Q: The target is the Late embryogenesis abundant protein LEA-2 subgroup domain-containing protein.

Target sequence: MTSTLRTTVFRVSLLAATALLAACGPEKKSVYPPAVTLQQVAAKPGGTWHVTLRLRNNSYGGMSFDRFQGTLRVGNLGGVLLDAKIDQDIPSFAADVTVIDILPTAEMSKALAELAAKGSSGSLPYAIDGSISATPEKEDKSRTFDVHGKNWLSPVPGIPDTYRSP

Starting binder: DFEFARRYARMVGARLERKHRRGATPDELYAVLGRSARRFLRLQEVNGVPGVREQLTDFLTALYAFAARISGPAEAERRLQAIRDAALQ

The two are predicted to dock like this:
């Protein structure tokens, strides 16, 4: 009984939505470069970093993000490649995250260890530079945007090996 | 509130249409749809959008026409129900 009722309601809703979609026309919305910033780094056993990138859609319409390619520096060290396959939809003026694994240089790992020793008052500047490809909701072709992100990482109190940006 | 699910579904639908035109198989398209349903539910956590759990059926309902085109009505209903159930676990 419960299953049959759910299925019937679902079927009726599906048919109604189909009719509504057919009535919608195209819209034009302003498109602006997205923002790419570093939200978090988690240093894992074995030496890899789990890097959480924050992606913000600064446009008035939705955007389908495809890929980010760039470099990460911490404390002016590195230039390590960031290559993230995103494949995510982000609504206008909203954000989402994606996680990639990278292998830092020895100098970057040392800088992060020094940050950890300073405790929660320490900071380590970072810079992200690269390009992100995304397709605006009403378009068929992707666009490529140059992006730059700068801020700093600090240790997260009570969580070892994890560092966040404000 | 009700408008958000339809707007997000239009955005996801546009991405699905592009992938379909470029040769994605029905299985690949349903995988994208499944991930999108889970991301829809995460919008409350990431962006503070209220009520997304209650609107999941509206989101999936808005994508039924596309699903029925790629795999027929019966398969579309089955696959969308499975996606809904998996996302709510």
């Amino acid at each position: 009984m419960t299953s049959t009722l759910r299925t019937t309601v679902f079927r009726v809703s599906l048919l109604a939505a189909t009719a509504l979609l057919a009535a919608c026309g195209p819209e034009k919305k302003s498109v602006y470069p997205p923002a790419v910033t570093l939200q978090q780094v988690a240093a894992k056993p074995g030496g890899t970093w789990h890097v959480t990138l924050r992606l913000r859609n600064n446009s008035y319409g939705g955007m389908s993000f495809d890929r980010f390619q760039g470099t990460l520096r911490v404390g002016n060290l590195g230039g390590v490649l960031l290559d993230a396959k995103i494949d995510q939809d982000i609504p206008s003026f909203a954000a989402d995250v994606t996680v990639i694994d990278i292998l830092p240089t020895a100098e970057m790992s040392k800088a992060l260890a020094e940050l950890a020793a300073k405790g929660s008052s320490g900071s380590l500047p970072y810079a992200i530079d690269g390009s992100i490809s995304a397709t605006p909701e009403k378009e068929d072709k992707s666009r490529t945007f140059d992006v730059h992100g700068k801020n700093w990482l600090s240790p997260v109190p009570g969580i070892p090996d994890t560092y966040r940006s404000p | 509130d009700f408008e958000f699910a339809r707007r997000y579904a239009r955005m996801v639908g546009a991405r699905l249409e592009r992938k379909h035109r470029r040769g994605a198989t029905p299985d690949e398209l349903y995988a994208v749809l499944g991930r999108s349903a889970r991301r829809f539910l995460r919008l409350q956590e990431v962006n503070g959008v209220p009520g997304v759990r209650e609107q999941l059926t509206d989101f999936l309902t808005a994508l039924y026409a596309f699903a029925a085109r790629i795999s027929g009505p019966a398969e579309a209903e089955r696959r969308l129900q499975a996606i809904r159930d998996a996302a709510l676990q």

A: All structures and effects described here come from computational predictions of the interface, not from measurements.

Q: The first step is V12S, in the binder's helix 1, where Val12 grazes target Asp89. Is it deleterious to binding?

A: Yes, it is predicted to be deleterious, so the start remains the running best. No reliable pose emerges, though serine's lower helix propensity may contribute.

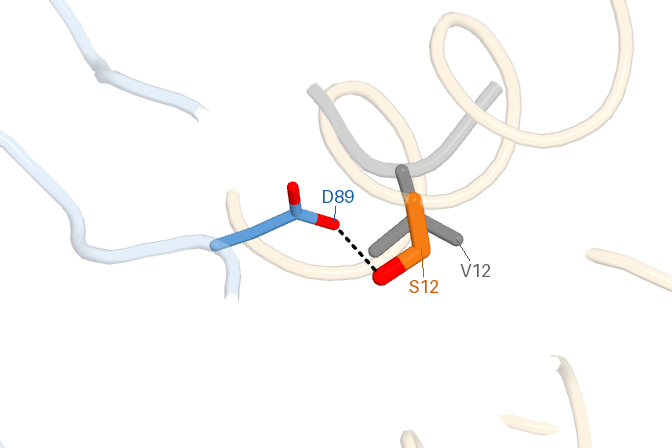
V12S beside target Asp89, with the old side chain gray, the new one orange and target residues blue. Only one of the repeated predictions is pictured each time, with dashes for its possible hydrogen bonds; a bond that most other predictions lack is treated as absent in the text.

Q: Binder Arg18 hydrogen-bonds to target Ser64 and the Glu139 backbone and rests against Thr135 and Asp140. Binder Asn47, in helix 2, brushes target Ala94. Could R18K/N47S weaken the interaction?

A: Yes, weaker binding is predicted, and the pose is uncertain. Lysine may not reproduce arginine's spread of hydrogen bonds, but neither mutation is tested alone.

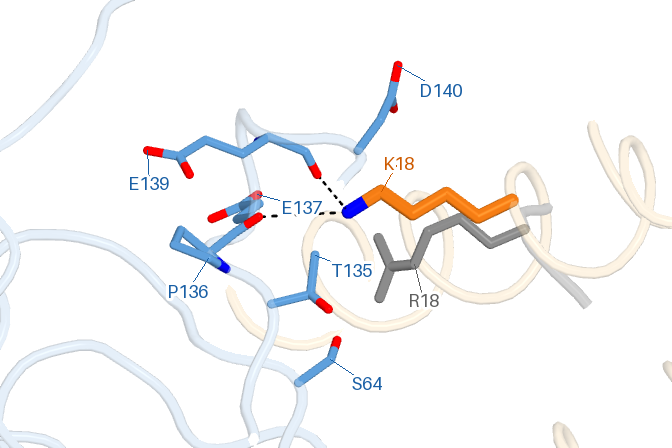
R18K with target Ser64, Thr135, Glu139 and Asp140.

Q: In helix 1, binder Phe4 lies against target Pro91, while binder Val12 skims target Asp89. What is the binding consequence of F4V/V12Y?

A: Reduced binding is predicted, with no dependable pose. Losing an aromatic ring against proline could hurt, as could crowding from tyrosine.

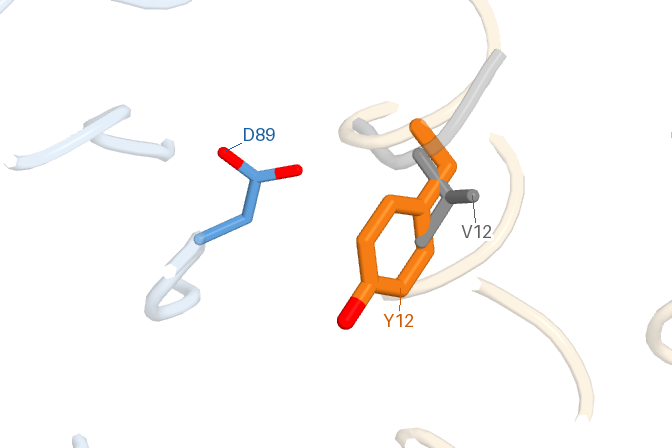
V12Y beside target Asp89.

Q: Binder Met11 sits against target Gly62, Asp89, Ile90 and Pro91, and binder Arg35, in helix 2, forms a salt bridge with target Asp87. Should M11F/R35K be considered a gain-of-binding variant?

A: No, it is expected to lose binding, and its placement is unclear. A rigid ring may fit poorly where methionine can bend, though this pair cannot isolate that effect.

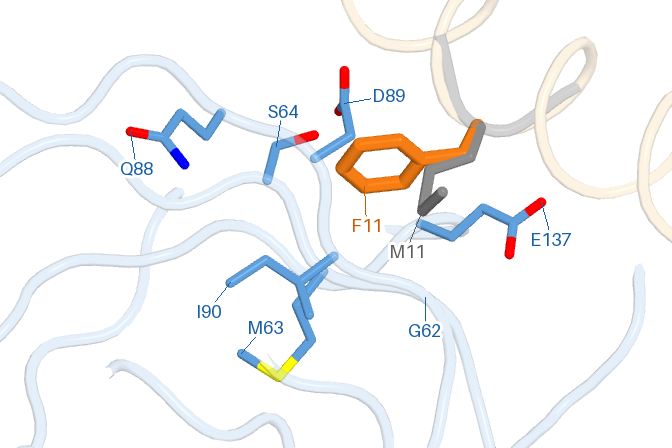
M11F laid onto the earlier pose, with target Gly62, Met63, Asp89 and Ile90.

Q: Binder Ala65, in helix 3, has no lasting target contact. Say whether A65M raises binding.

A: It doesn't; it lowers predicted binding. The pose is unresolved, and the contacts offer no explanation.

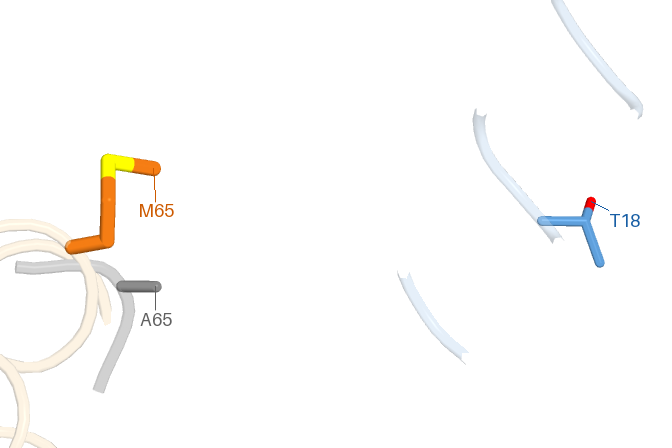
A65M with target Thr18.

Q: Binder Leu80, in helix 4, also lacks a regular partner on the target. Is L80F deleterious?

A: Yes, the prediction is unfavorable, with no trustworthy pose. The ring might disturb the binder's own packing, but that is conjecture.

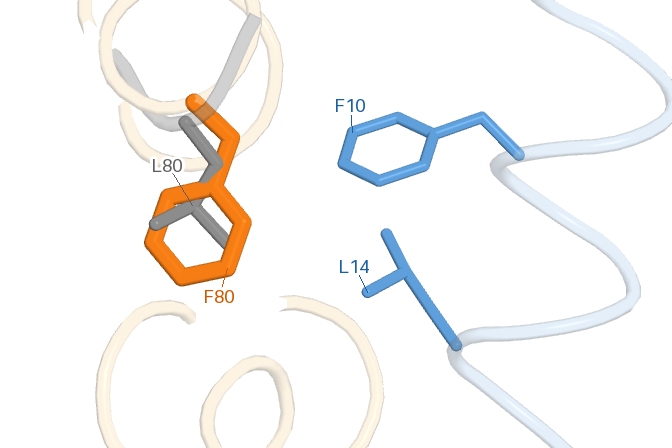
L80F laid onto the earlier pose, with target Phe10 and Leu14.

Q: Binder Arg10, in helix 1, just reaches target Glu137. Could R10F weaken the interaction?

A: Unlikely; predicted binding stays similar, although the pose is uncertain. Perhaps so faint a contact leaves little to lose. The start is still the running best.

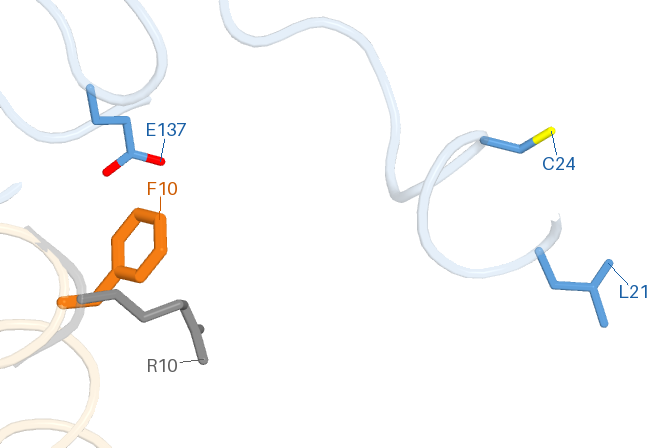
R10F with target Leu21, Cys24 and Glu137.

Q: Binder Arg15, in helix 1, leans on target Ser64, Asp87 and Asp89, forming salt bridges with both aspartates. Binder Arg35 also pairs with Asp87. Summarise the consequence of R15K/R35K.

A: Greatly enhanced binding is predicted, and this becomes the running best. Lys15 bridges to Asp89 alone, and Lys35 has no stable target contact. The pose shifts, so binder Phe4 meets target Ala94, binder Arg10 pairs with target Glu137, and binder Met11 trades target Pro91 for Met63. Binder Arg18 and Lys19 lose their respective links to target Ser64 and Asp87.

Lysine keeps the charge with a smaller tip, which may let helix 1 settle better. Neither mutation can take sole credit.

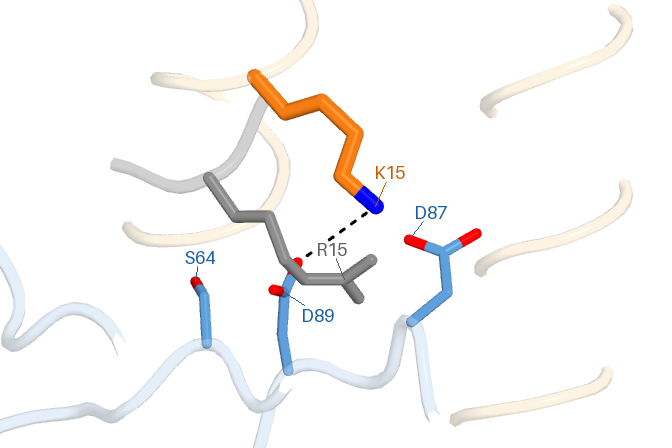
R15K with target Ser64, Asp87 and Asp89.

Q: Binder Met11 now touches target Gly62, Met63, Asp89 and Ile90. Should M11L count as a gain-of-binding variant?

A: Yes, it gains predicted binding and is carried forward. Leu11 keeps those neighbors and adds target Glu137. As the pose moves, binder Ala14 also reaches Glu137 and binder Lys15 pairs with target Asp87, while helix 2 gives up some contacts with target Ala95, Asp96 and Val97. A shorter side chain may let helix 1 approach more closely.

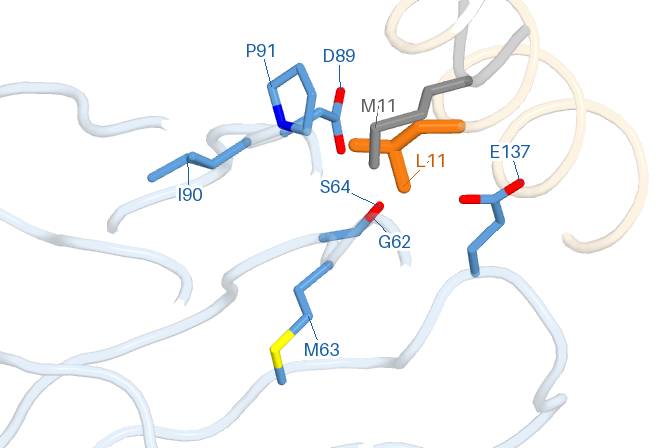
M11L with target Gly62, Met63, Asp89, Ile90 and Glu137.

Q: With binder Leu11 nestled among target Gly62, Met63, Asp89, Ile90 and Glu137, say whether L11F raises binding.

A: It doesn't; predicted binding falls sharply, so leucine stays. Phe11 touches the same residues, but the binder shifts. Its Tyr8, Ala14 and Lys15 lose contacts with target Asp89, Glu137 and Asp87, respectively. Binder Arg39 gains salt bridges to both aspartates, and binder Val46 meets target Val97. The ring plausibly displaces helix 1, at a cost that helix 2 cannot repay.

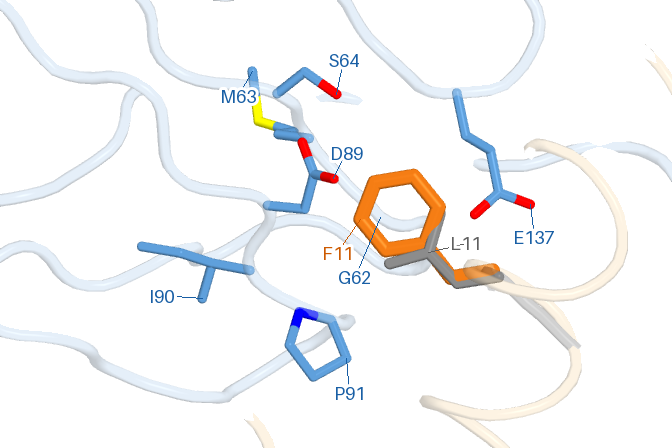
L11F with the old binder laid onto the new pose, near target Gly62, Met63, Asp89 and Glu137.

Q: Binder Val46, in helix 2, rests on target Ala95. Is V46F deleterious?

A: No, it is predicted to be neutral, and it is not kept. Phe46 spreads over target Arg54, Ala95, Asp96 and Val97, while binder Phe4 loses target Ala94. The gains and the loss may cancel.

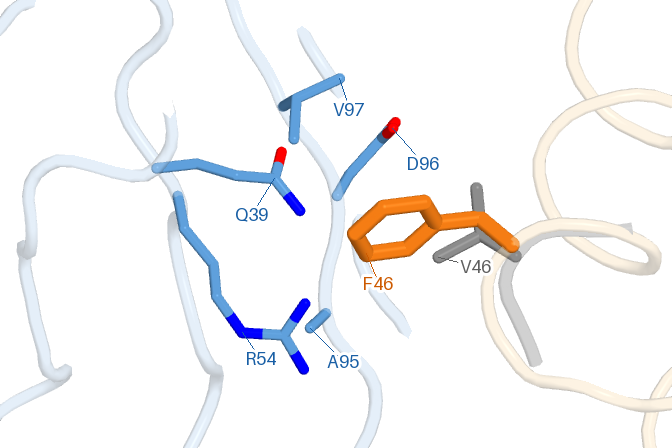
V46F with the old binder laid onto the new pose, near target Arg54, Ala95, Asp96 and Val97.

Q: In helix 1, binder Arg10 and Arg21 form salt bridges with target Glu137 and Asp140, respectively. Could R10Y/R21Y weaken the interaction?

A: Yes, it is expected to weaken it, so both arginines stay. Tyr10 lies against target Glu137 and Lys138, and Tyr21 finds no consistent partner. In the shifted pose, binder Leu11 and Ala14 lose Glu137, and Leu11 also loses target Met63, though binder Asn47 and Thr61 reach target Ala95 and Leu14. Removing two positive charges beside an acidic loop is a likely cause, but their shares are unknown.

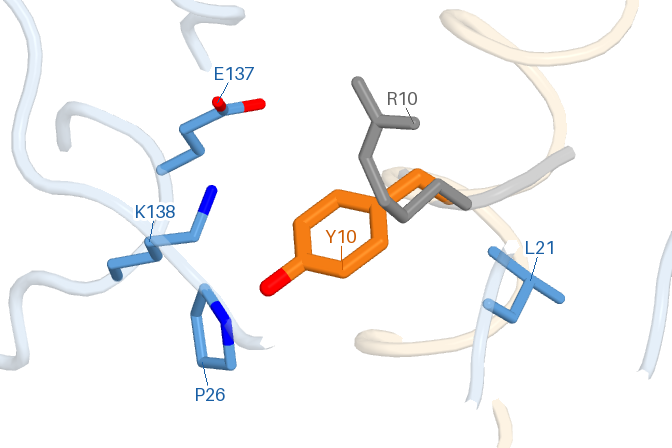
R10Y with the old binder laid onto the new pose, near target Glu137 and Lys138.

Q: Binder Leu11 still contacts target Gly62, Met63, Asp89, Ile90 and Glu137. What is the binding consequence of L11V?

A: Enhanced binding is predicted, making this the running best. Val11 lets go of Ile90, keeps the others and hydrogen-bonds to Glu137 through its backbone. Binder Arg18 regains its hydrogen bond to target Ser64. A compact side chain seems to seat the helix best, which fits leucine beating both methionine and phenylalanine.

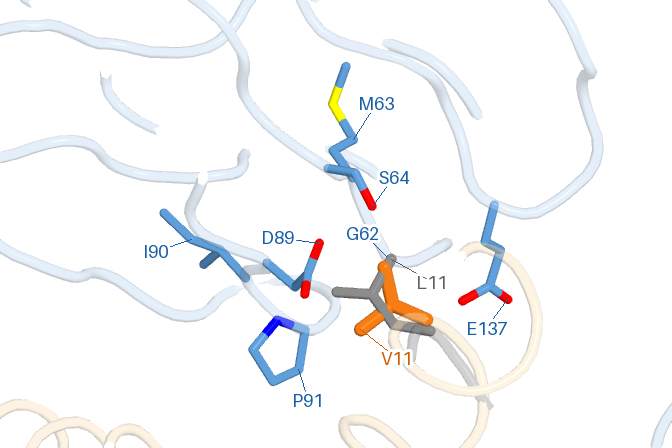
L11V with the old binder laid onto the new pose, near target Gly62, Met63, Asp89 and Glu137.

Q: Binder Glu77, in helix 4, makes no persistent target contact. Should E77T be considered a gain-of-binding variant?

A: No, the computed effect is neutral, and it is left out. Thr77 also finds no regular partner, which probably explains why little changes.

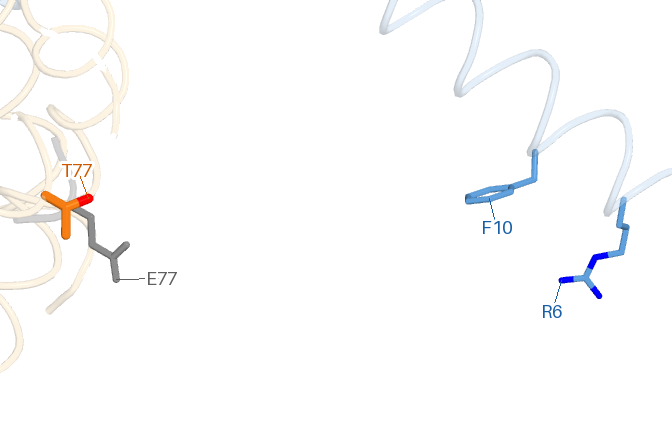
E77T with target Arg6 and Phe10.

Q: In the running best, binder Lys35 now forms a salt bridge with target Asp87, while binder Arg84, in helix 4, has no lasting target contact. Say whether K35Q/R84K raises binding.

A: It doesn't; predicted binding is flat, and the pair is not kept. Gln35 only brushes Asp87, and Lys84 stays unengaged. That bridge appears dispensable, perhaps because binder Lys15 also pairs with Asp87.

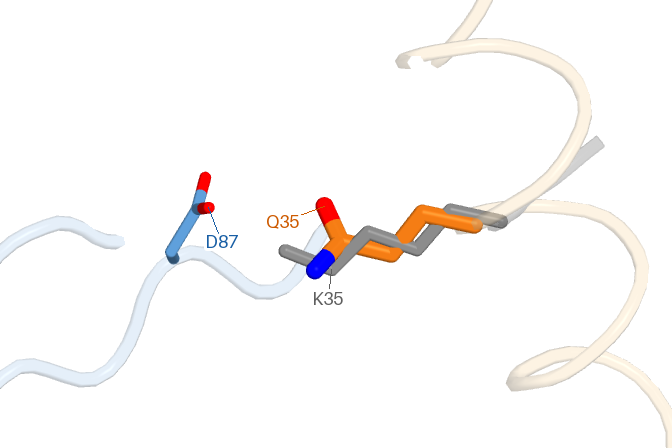
K35Q beside target Asp87.

Q: Which design ranks best overall?

A: The one carrying M11V/R15K/R35K relative to the start. It is predicted to bind far better, with a confidently modelled interface.

Its sequence: DFEFARRYARVVGAKLERKHRRGATPDELYAVLGKSARRFLRLQEVNGVPGVREQLTDFLTALYAFAARISGPAEAERRLQAIRDAALQ

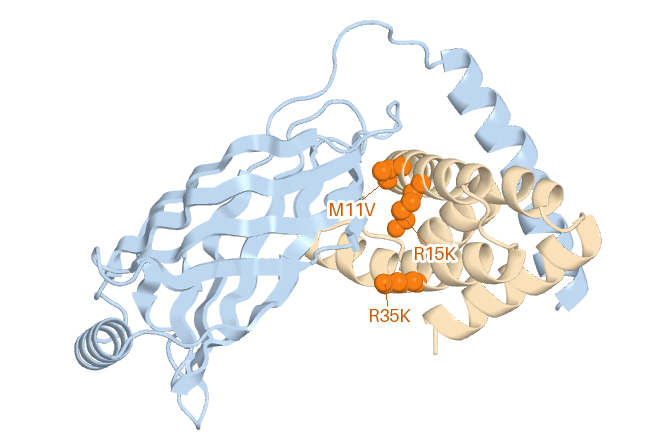
The final complex, with the target pale blue, the binder pale orange and side chains that differ from the start as orange spheres.

Q: What does this target want from a binder?

A: The predictions favor positive charges along helix 1, facing two acidic patches. Binder Lys15 pairs with target strand residues Asp87 and Asp89, while binder Arg10, Arg18, Arg21 and Arg22 engage the target loop from Glu137 to Asp140. Lysine's advantage at position 15 is seen only together with R35K.

Between those patches, they favor a compact hydrophobic residue at binder position 11, with valine ahead of leucine and leucine ahead of methionine. Binder Phe4, Tyr8 and Leu43 cover target Pro91 with aromatic and aliphatic surface. From helix 2, binder Arg39 and Asn47 hydrogen-bond to the target backbone, and binder Arg42 pairs with target Asp96.

On the binder, the predictions argue against phenylalanine at 11, serine at 12 and replacing both Arg10 and Arg21 with tyrosine. They also disfavor R18K/N47S, F4V/V12Y and the bulkier residues tried at 65 and 80. Extra contact alone, as with Phe46, brings no predicted gain.